The target is a STAS domain-containing protein from Streptomyces.

Target sequence: MTVDPRRSSPTTAPVRIAEADGHHAVLTFSGDLDAPALRVLEEILLDHRLREPTAWTLDMTGLRHIDLACAYALLRAVTETPEREIAITVRGARPAVHRTLRHAGVDTVATFEH

Starting minibinder sequence: DEDEEEMEKLIDKLVEMLRKYNKEIDDDEEIEKQIENLKKLLKERYQQGDKSVPDFILKVMKFLAKNQ

This is the structural model for those sequences.
Amino acid sequence: MTVDPRRSSPTTAPVRIAEADGHHAVLTFSGDLDAPALRVLEEILLDHRLREPTAWTLDMTGLRHIDLACAYALLRAVTETPEREIAITVRGARPAVHRTLRHAGVDTVATFEH
Amino acid sequence: DEDEEEMEKLIDKLVEMLRKYNKEIDDDEEIEKQIENLKKLLKERYQQGDKSVPDFILKVMKFLAKNQ
Repeated sequence: MTVDPRRSSPTTAPVRIAEADGHHAVLTFSGDLDAPALRVLEEILLDHRLREPTAWTLDMTGLRHIDLACAYALLRAVTETPEREIAITVRGARPAVHRTLRHAGVDTVATFEH
Repeated sequence: DEDEEEMEKLIDKLVEMLRKYNKEIDDDEEIEKQIENLKKLLKERYQQGDKSVPDFILKVMKFLAKNQ
């Protein structure tokens, strides 16, 4: 019978679109991207605001962990438009996150920044 | 039934391709654990009625075949 009025907060989501215009999108990642986060990640990656930009920045400075399923969800989203080259930049991925992204093949389609 | 058996075969094929792909990068015990976790996740989502699982698998397999 209990209502859930505090189901979520925008700042507690493991991924959000921080900025998006017709040219550039910034996605901010935080915490852990594992099995519970996969549906949220997939929903964000289908957001219409990501369909127009030709440059994405994936800000992973706050991301502590990503599993392989989430890494492949990112890869799938990035490769959805093979006739357009989307310029992908991963920012601030710590070594463990970078390693998982490399094993998923994200480093073949993205530029990594410190 | 036939659909579940077919899905298990598809997942098994994906896992085989992932193991082959990742052995060319390095032979890491941690990545093998993550591959098993992915397998369990895909089975769970399919059993829960997630109709996007076959498409997800096929797209990952397509990527792996391209980047052998």

All structures and outcomes described here were predicted computationally, and none was measured in an experiment.

Round 1 made the binder mutations N22D/Q34M/K59E. Asn22 had hydrogen-bonded to target His103, Gln34 to the backbone of target Leu68, and Lys59 had formed a salt bridge with target Glu80. The variant was inferior by the score, so the starting design remained the current lead. The model could not place it reliably, although Glu59 might have repelled target Glu80.

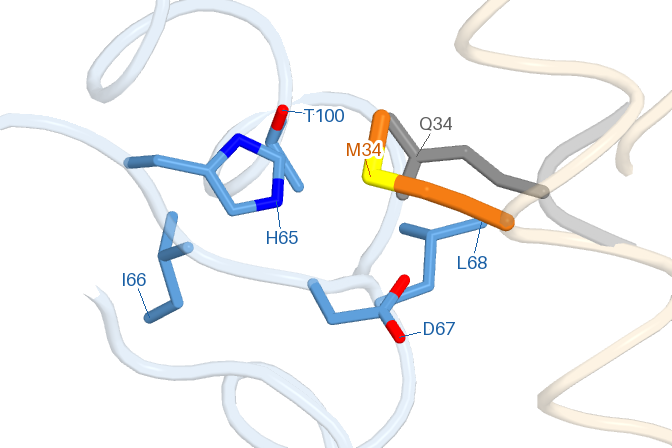
Q34M near target Leu68 and Thr100, with the old side chain gray, the new one orange and target residues blue. Dashes in these pictures mark polar contacts in a single prediction; the discussion ignores those that don't recur across predictions.

Round 2 tried N22M/K59S/L64Y. Asn22 had bonded to target His103, Lys59 had sat near the like-charged target Arg76 as well as Glu80, and Leu64 had grazed target Tyr72. This design was superior by the score and became the current lead. Met22 packed against target Leu68 and His103, Ser59 hydrogen-bonded to target Arg76 and Glu80, and Tyr64 bonded to target Tyr72 and the His103 backbone. A neutral hydroxyl plausibly suited those opposite charges better than lysine, though no mutation was tested alone.

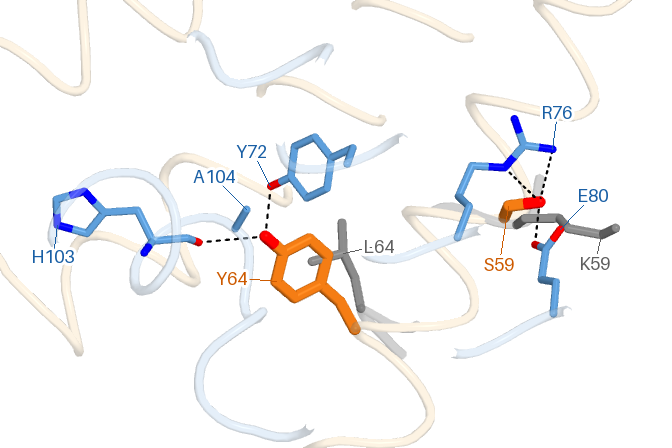
K59S/L64Y with target Tyr72, Arg76, Glu80 and His103.

In round 3, M22L/L38I/V60W changed residues that lay against target Leu68 and His103, Ala69 and Tyr72, and Tyr72, respectively. By the score, the result was inferior. Trp60 spread across target Leu68, Ala69 and Tyr72, while binder Leu18 lost contact with that tyrosine. The large indole may have crowded its neighbors.

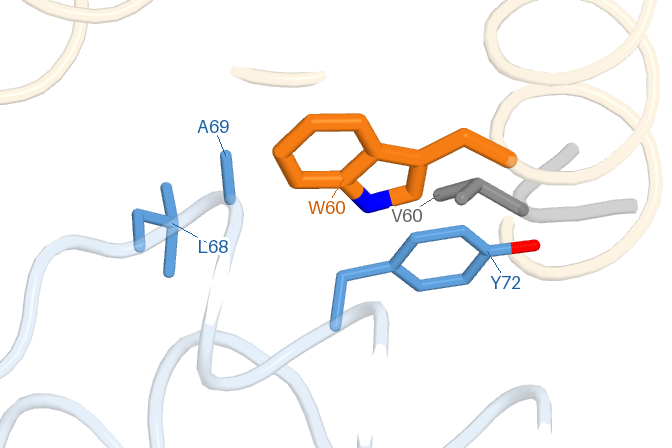
V60W with target Leu68, Ala69 and Tyr72.

Round 4 introduced L41F/D55Y/F56V. Leu41 had rested on target Leu38, Asp55 had brushed target Arg76, and Phe56 had covered target Tyr72 and Arg76. The variant proved far inferior by the score. No dependable complex emerged, so lost aromatic packing at position 56 was only one possible cause.

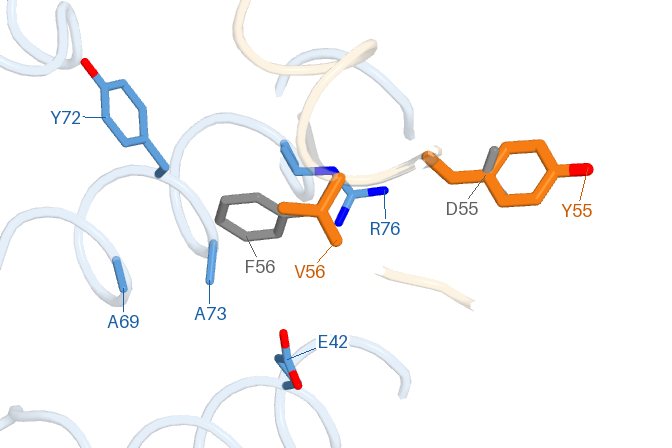
D55Y/F56V, laid onto the earlier pose, near target Tyr72 and Arg76.

Round 5 tested L18H alone, replacing a first-helix leucine that touched target Tyr72. It was superior by the score and was carried forward. His18 kept that contact, reached target Leu68, and hydrogen-bonded to target Tyr72 and the His103 backbone. Histidine probably fitted because its ring could both pack and pair with nearby polar groups.

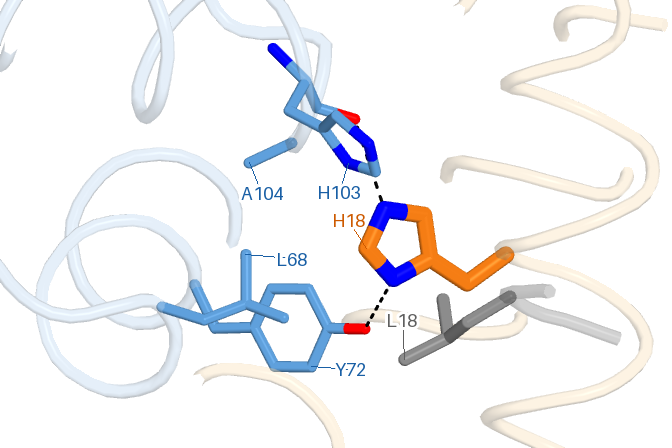
L18H with target Leu68, Tyr72 and His103.

Round 6 combined E4V/V60I/F63W. Glu4 had made no lasting contact, Val60 had touched target Tyr72, and Phe63 had lain on target Leu75, Thr79 and Gly105. The combination scored as inferior. Trp63 extended to target Thr108 and Val109 and Ile60 kept its partner, but binder Leu14 and Tyr21 lost theirs. Gains on the third helix may have come at the expense of the first.

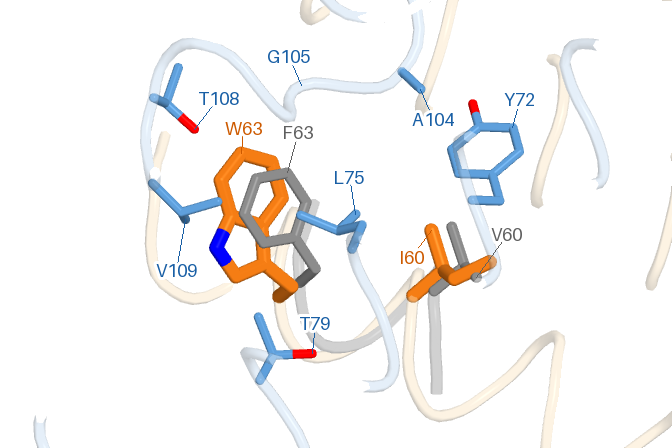
V60I/F63W with target Tyr72, Leu75, Thr79 and Thr108.

In round 7, L14Y replaced another first-helix leucine in contact with target Tyr72. This single mutation was far inferior by the score. The binder's placement became uncertain, perhaps because the site had no room for a larger, more polar ring.

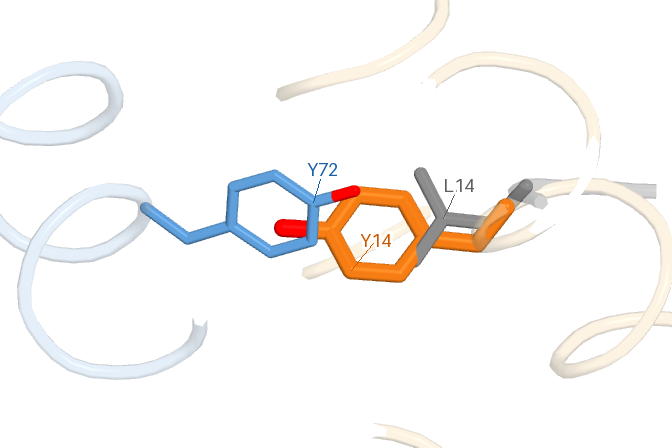
L14Y beside target Tyr72.

Round 8 applied D55S/V60A/F63Y to the third helix, where the old residues had skimmed target Arg76, touched Tyr72 and covered the Leu75 patch, respectively. The score marked it as far inferior. Ser55 gained a hydrogen bond to target Arg76, and Tyr63 bonded to target Thr108 and the Gly105 backbone. These bonds may not have offset the smaller side chain at position 60 and the lost packing of binder Leu14 and Tyr21.

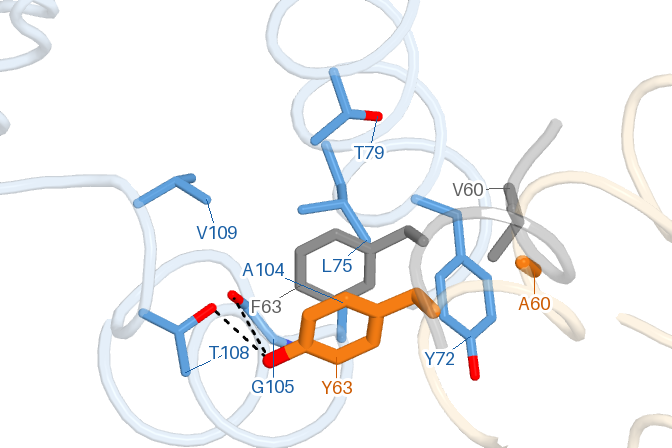
V60A/F63Y with target Tyr72, Leu75, Gly105 and Thr108.

Round 9 tried D26Q/D55Q/V60W. The aspartates had only glancing contact with target Arg99 and Arg76, respectively, while Val60 sat against target Tyr72. The design was far inferior by the score and had no reliable placement. As in round 3, tryptophan may have been too bulky at position 60.

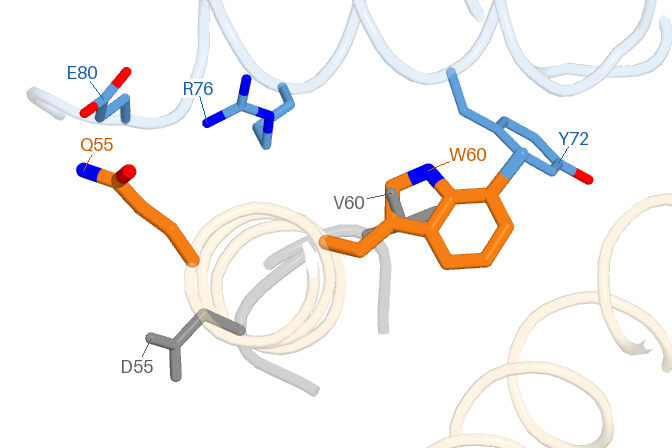
D55Q/V60W near target Tyr72, Arg76 and Glu80.

L14S/F56Y/N67L followed in round 10. Leu14 had touched target Tyr72, Phe56 had spanned target Tyr72, Ala73 and Arg76, and Asn67 had just reached target Thr108. By the score, this variant was far inferior. Its contacts could not be assigned, but removing the hydrophobic Leu14 was a plausible cost.

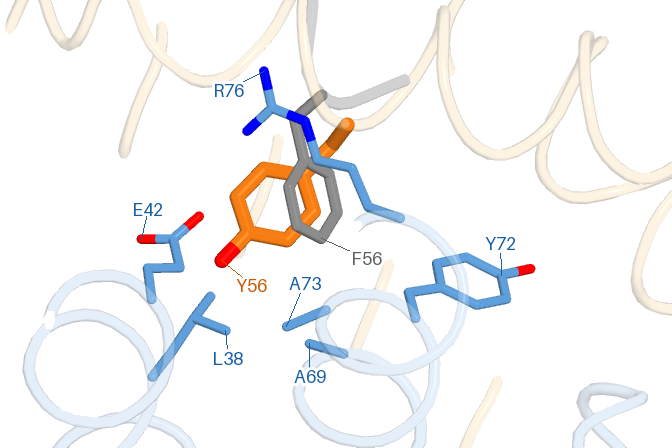
F56Y, laid onto the earlier pose, near target Tyr72, Ala73 and Arg76.

Round 11 isolated F63W, at the phenylalanine covering target Leu75, Thr79 and Gly105. It was inferior by the score. Trp63 traded target Thr79 for Thr108, binder Leu14 and His18 stopped packing against target Tyr72, and His18 lost its bond to the target His103 backbone. In this setting, the larger ring apparently disturbed the first helix.

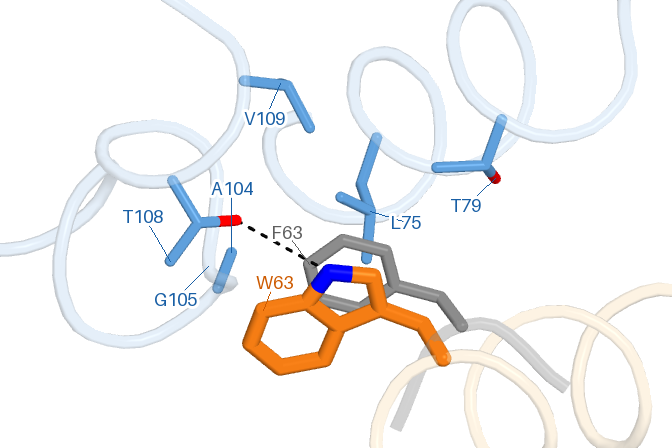
F63W with target Leu75, Thr79, Gly105 and Thr108.

Round 12 made D28S/F56L/V60A. Asp28, in a loop, had formed a salt bridge with target Arg99, and Phe56 and Val60 had both met target Tyr72. The outcome was far inferior by the score. Ser28 lost the bridge, whereas Leu56 and Ala60 kept their partners. The missing charge and thinner packing could both have contributed.

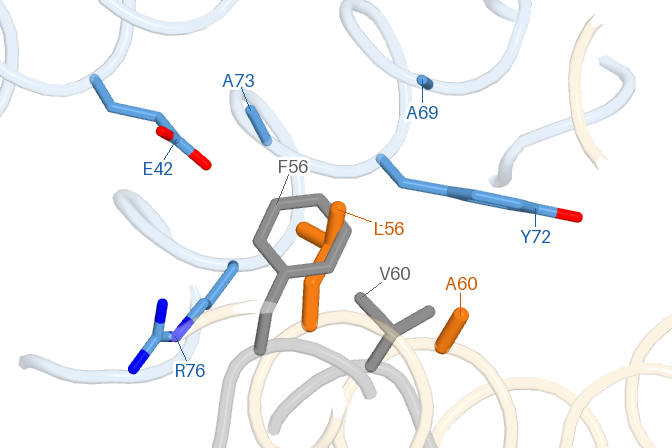
F56L/V60A with target Tyr72, Ala73 and Arg76.

Round 13 brought L14K/M22I/Q34E. Leu14 had contacted target Tyr72, Met22 had contacted target His103, and Gln34 had hydrogen-bonded to target Thr100 and the Leu68 backbone. This set scored as far inferior. Ile22 kept its partner, but Lys14 made no stable contact and Glu34 merely leaned on target Leu68. A charge at the formerly hydrophobic position 14 may have been costly.

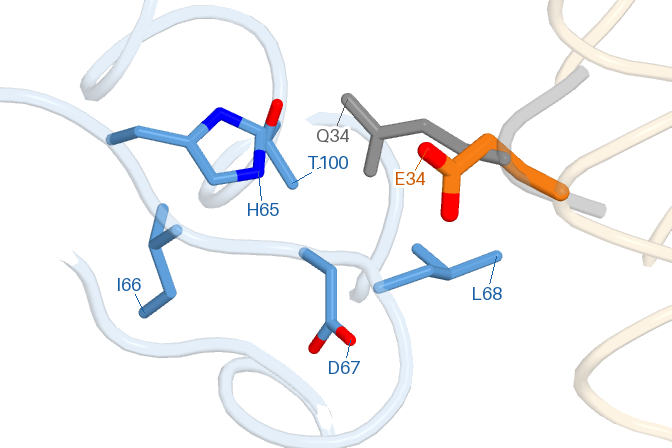
Q34E with target Asp67, Leu68 and Thr100.

In round 14, L14N/Q34M/K66R altered the same Leu14 and Gln34, along with Lys66, which scarcely reached target Pro82. The variant was far inferior by the score. No trustworthy arrangement was predicted, though the result was consistent with a preference for leucine at position 14.

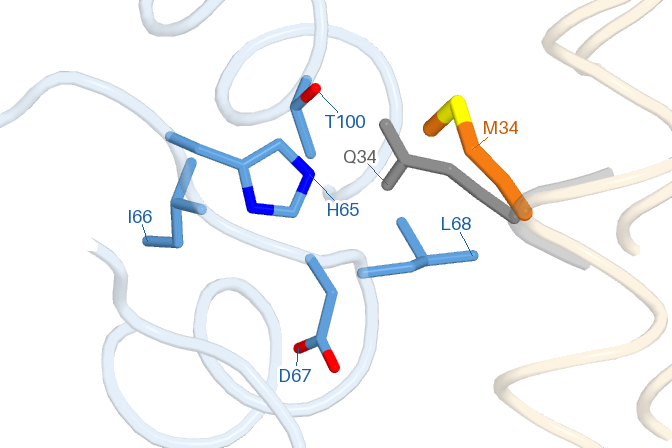
Q34M near target Asp67, Leu68 and Thr100.

Round 15 combined Q34D/F63W/Y64L. Gln34 had bonded to target Leu68 and Thr100, Phe63 had covered the target Leu75 patch, and Tyr64 had touched target Tyr72 and bonded to the Ala104 backbone. Far superior by the score, this design became the current lead. Trp63 covered target Leu75, Thr79, Gly105 and Thr108, Asp34 rested on target Leu68, and Leu64 only grazed target Tyr72. Binder Asp27 gained a salt bridge to target Arg102 and a hydrogen bond to target His103. Because F63W alone had been inferior, its companions evidently mattered, perhaps because the smaller Leu64 made room for the indole.

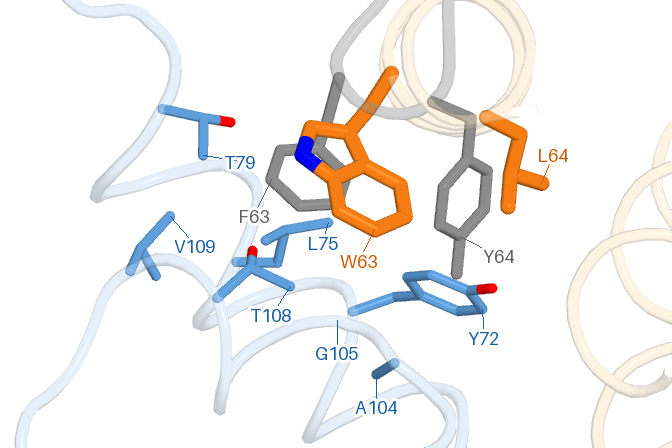
F63W/Y64L with target Tyr72, Leu75, Thr79 and Thr108.

Round 16 tested H18A/M22H/D34V. His18 had engaged target Leu68, Tyr72 and His103, with Met22 sharing that histidine and Asp34 that leucine. The score placed the variant as far inferior. His22 hydrogen-bonded to target His103, but Ala18 hardly reached target Tyr72, and binder Asp27 lost its partners. Shortening His18 probably removed a central support.

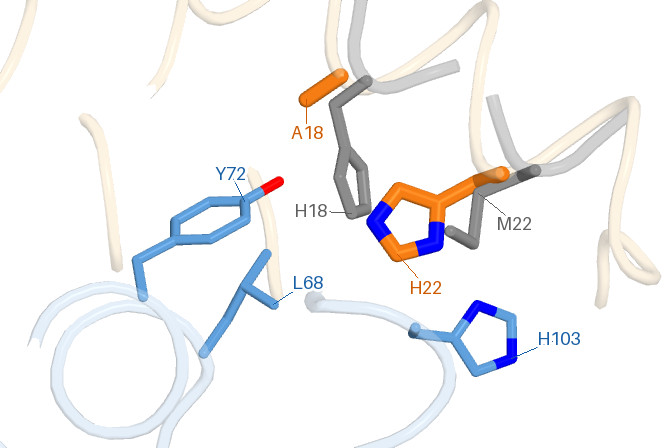
H18A/M22H with target Leu68, Tyr72 and His103.

Round 17 used H18F/D34A/L41M, revisiting His18 and Asp34 beside target Leu68 and changing Leu41, which had touched target Ala35, Leu38 and Ala69. It was far inferior by the score. Phe18 still packed but could not hydrogen-bond to target Tyr72, Met41 lost target Ala69, and binder Ala34 and Asp27 disengaged. A ring alone may have been insufficient at position 18.

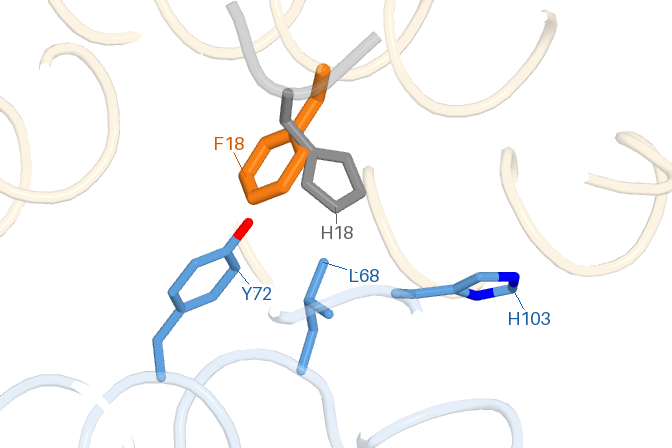
H18F with target Leu68, Tyr72 and His103.

Round 18 examined F56Y, where phenylalanine had lain against target Tyr72 and Ala73. The two designs were comparable by the score, and the current lead was kept. Tyr56 instead hydrogen-bonded to the target Ala69 backbone and leaned on target Arg76, apparently an even exchange.

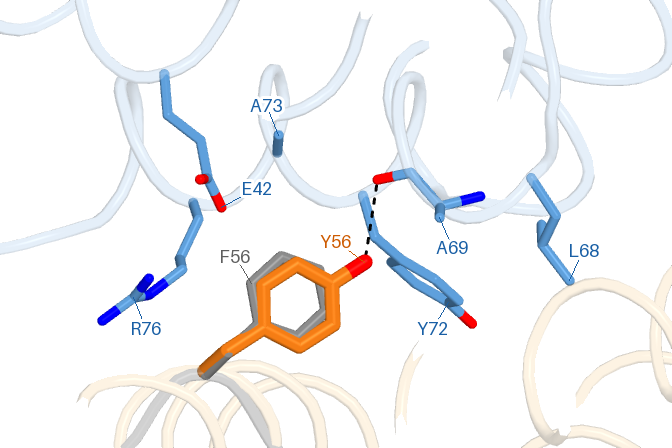
F56Y with target Ala69, Tyr72, Ala73 and Arg76.

The best design came from round 15 and carried L18H/N22M/Q34D/K59S/F63W, with position 64 back at leucine. It was far superior to the start by the score, and its interface was predicted with confidence.

Final sequence: DEDEEEMEKLIDKLVEMHRKYMKEIDDDEEIEKDIENLKKLLKERYQQGDKSVPDFILSVMKWLAKNQ

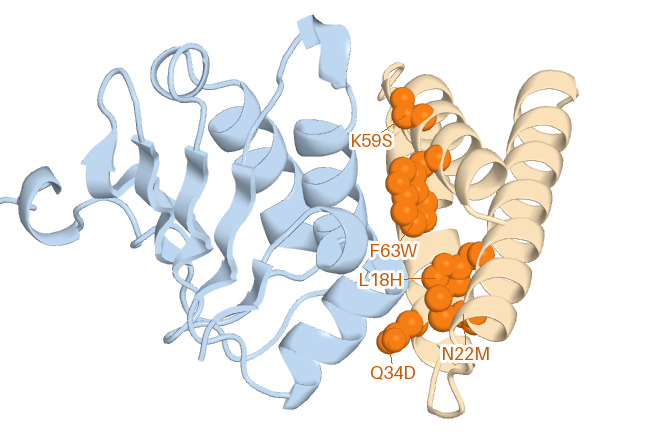
The final complex, with the target pale blue, the binder pale orange and side chains that differ from the start as orange spheres.

For this target, the predictions favor a binder that packs around target Leu68, Tyr72 and His103. On the binder, that means a hydrogen-bonding ring such as histidine at 18, methionine at 22, leucines at 38 and 41, phenylalanine or tyrosine at 56, and a compact valine at 60. Tryptophan at 63 fills the target Leu75 patch, but was favored only alongside Asp34 and Leu64. Polar residues complete the interface: binder Ser59 meets target Arg76 and Glu80, binder Asp27 meets target Arg102, and binder Arg45 meets target Glu42. The predictions disfavor replacing binder Leu14, putting alanine or tryptophan at 60, or giving up the polar ring at 18, although most of that evidence came from grouped mutations. They also caution against adding a local contact at the cost of packing elsewhere.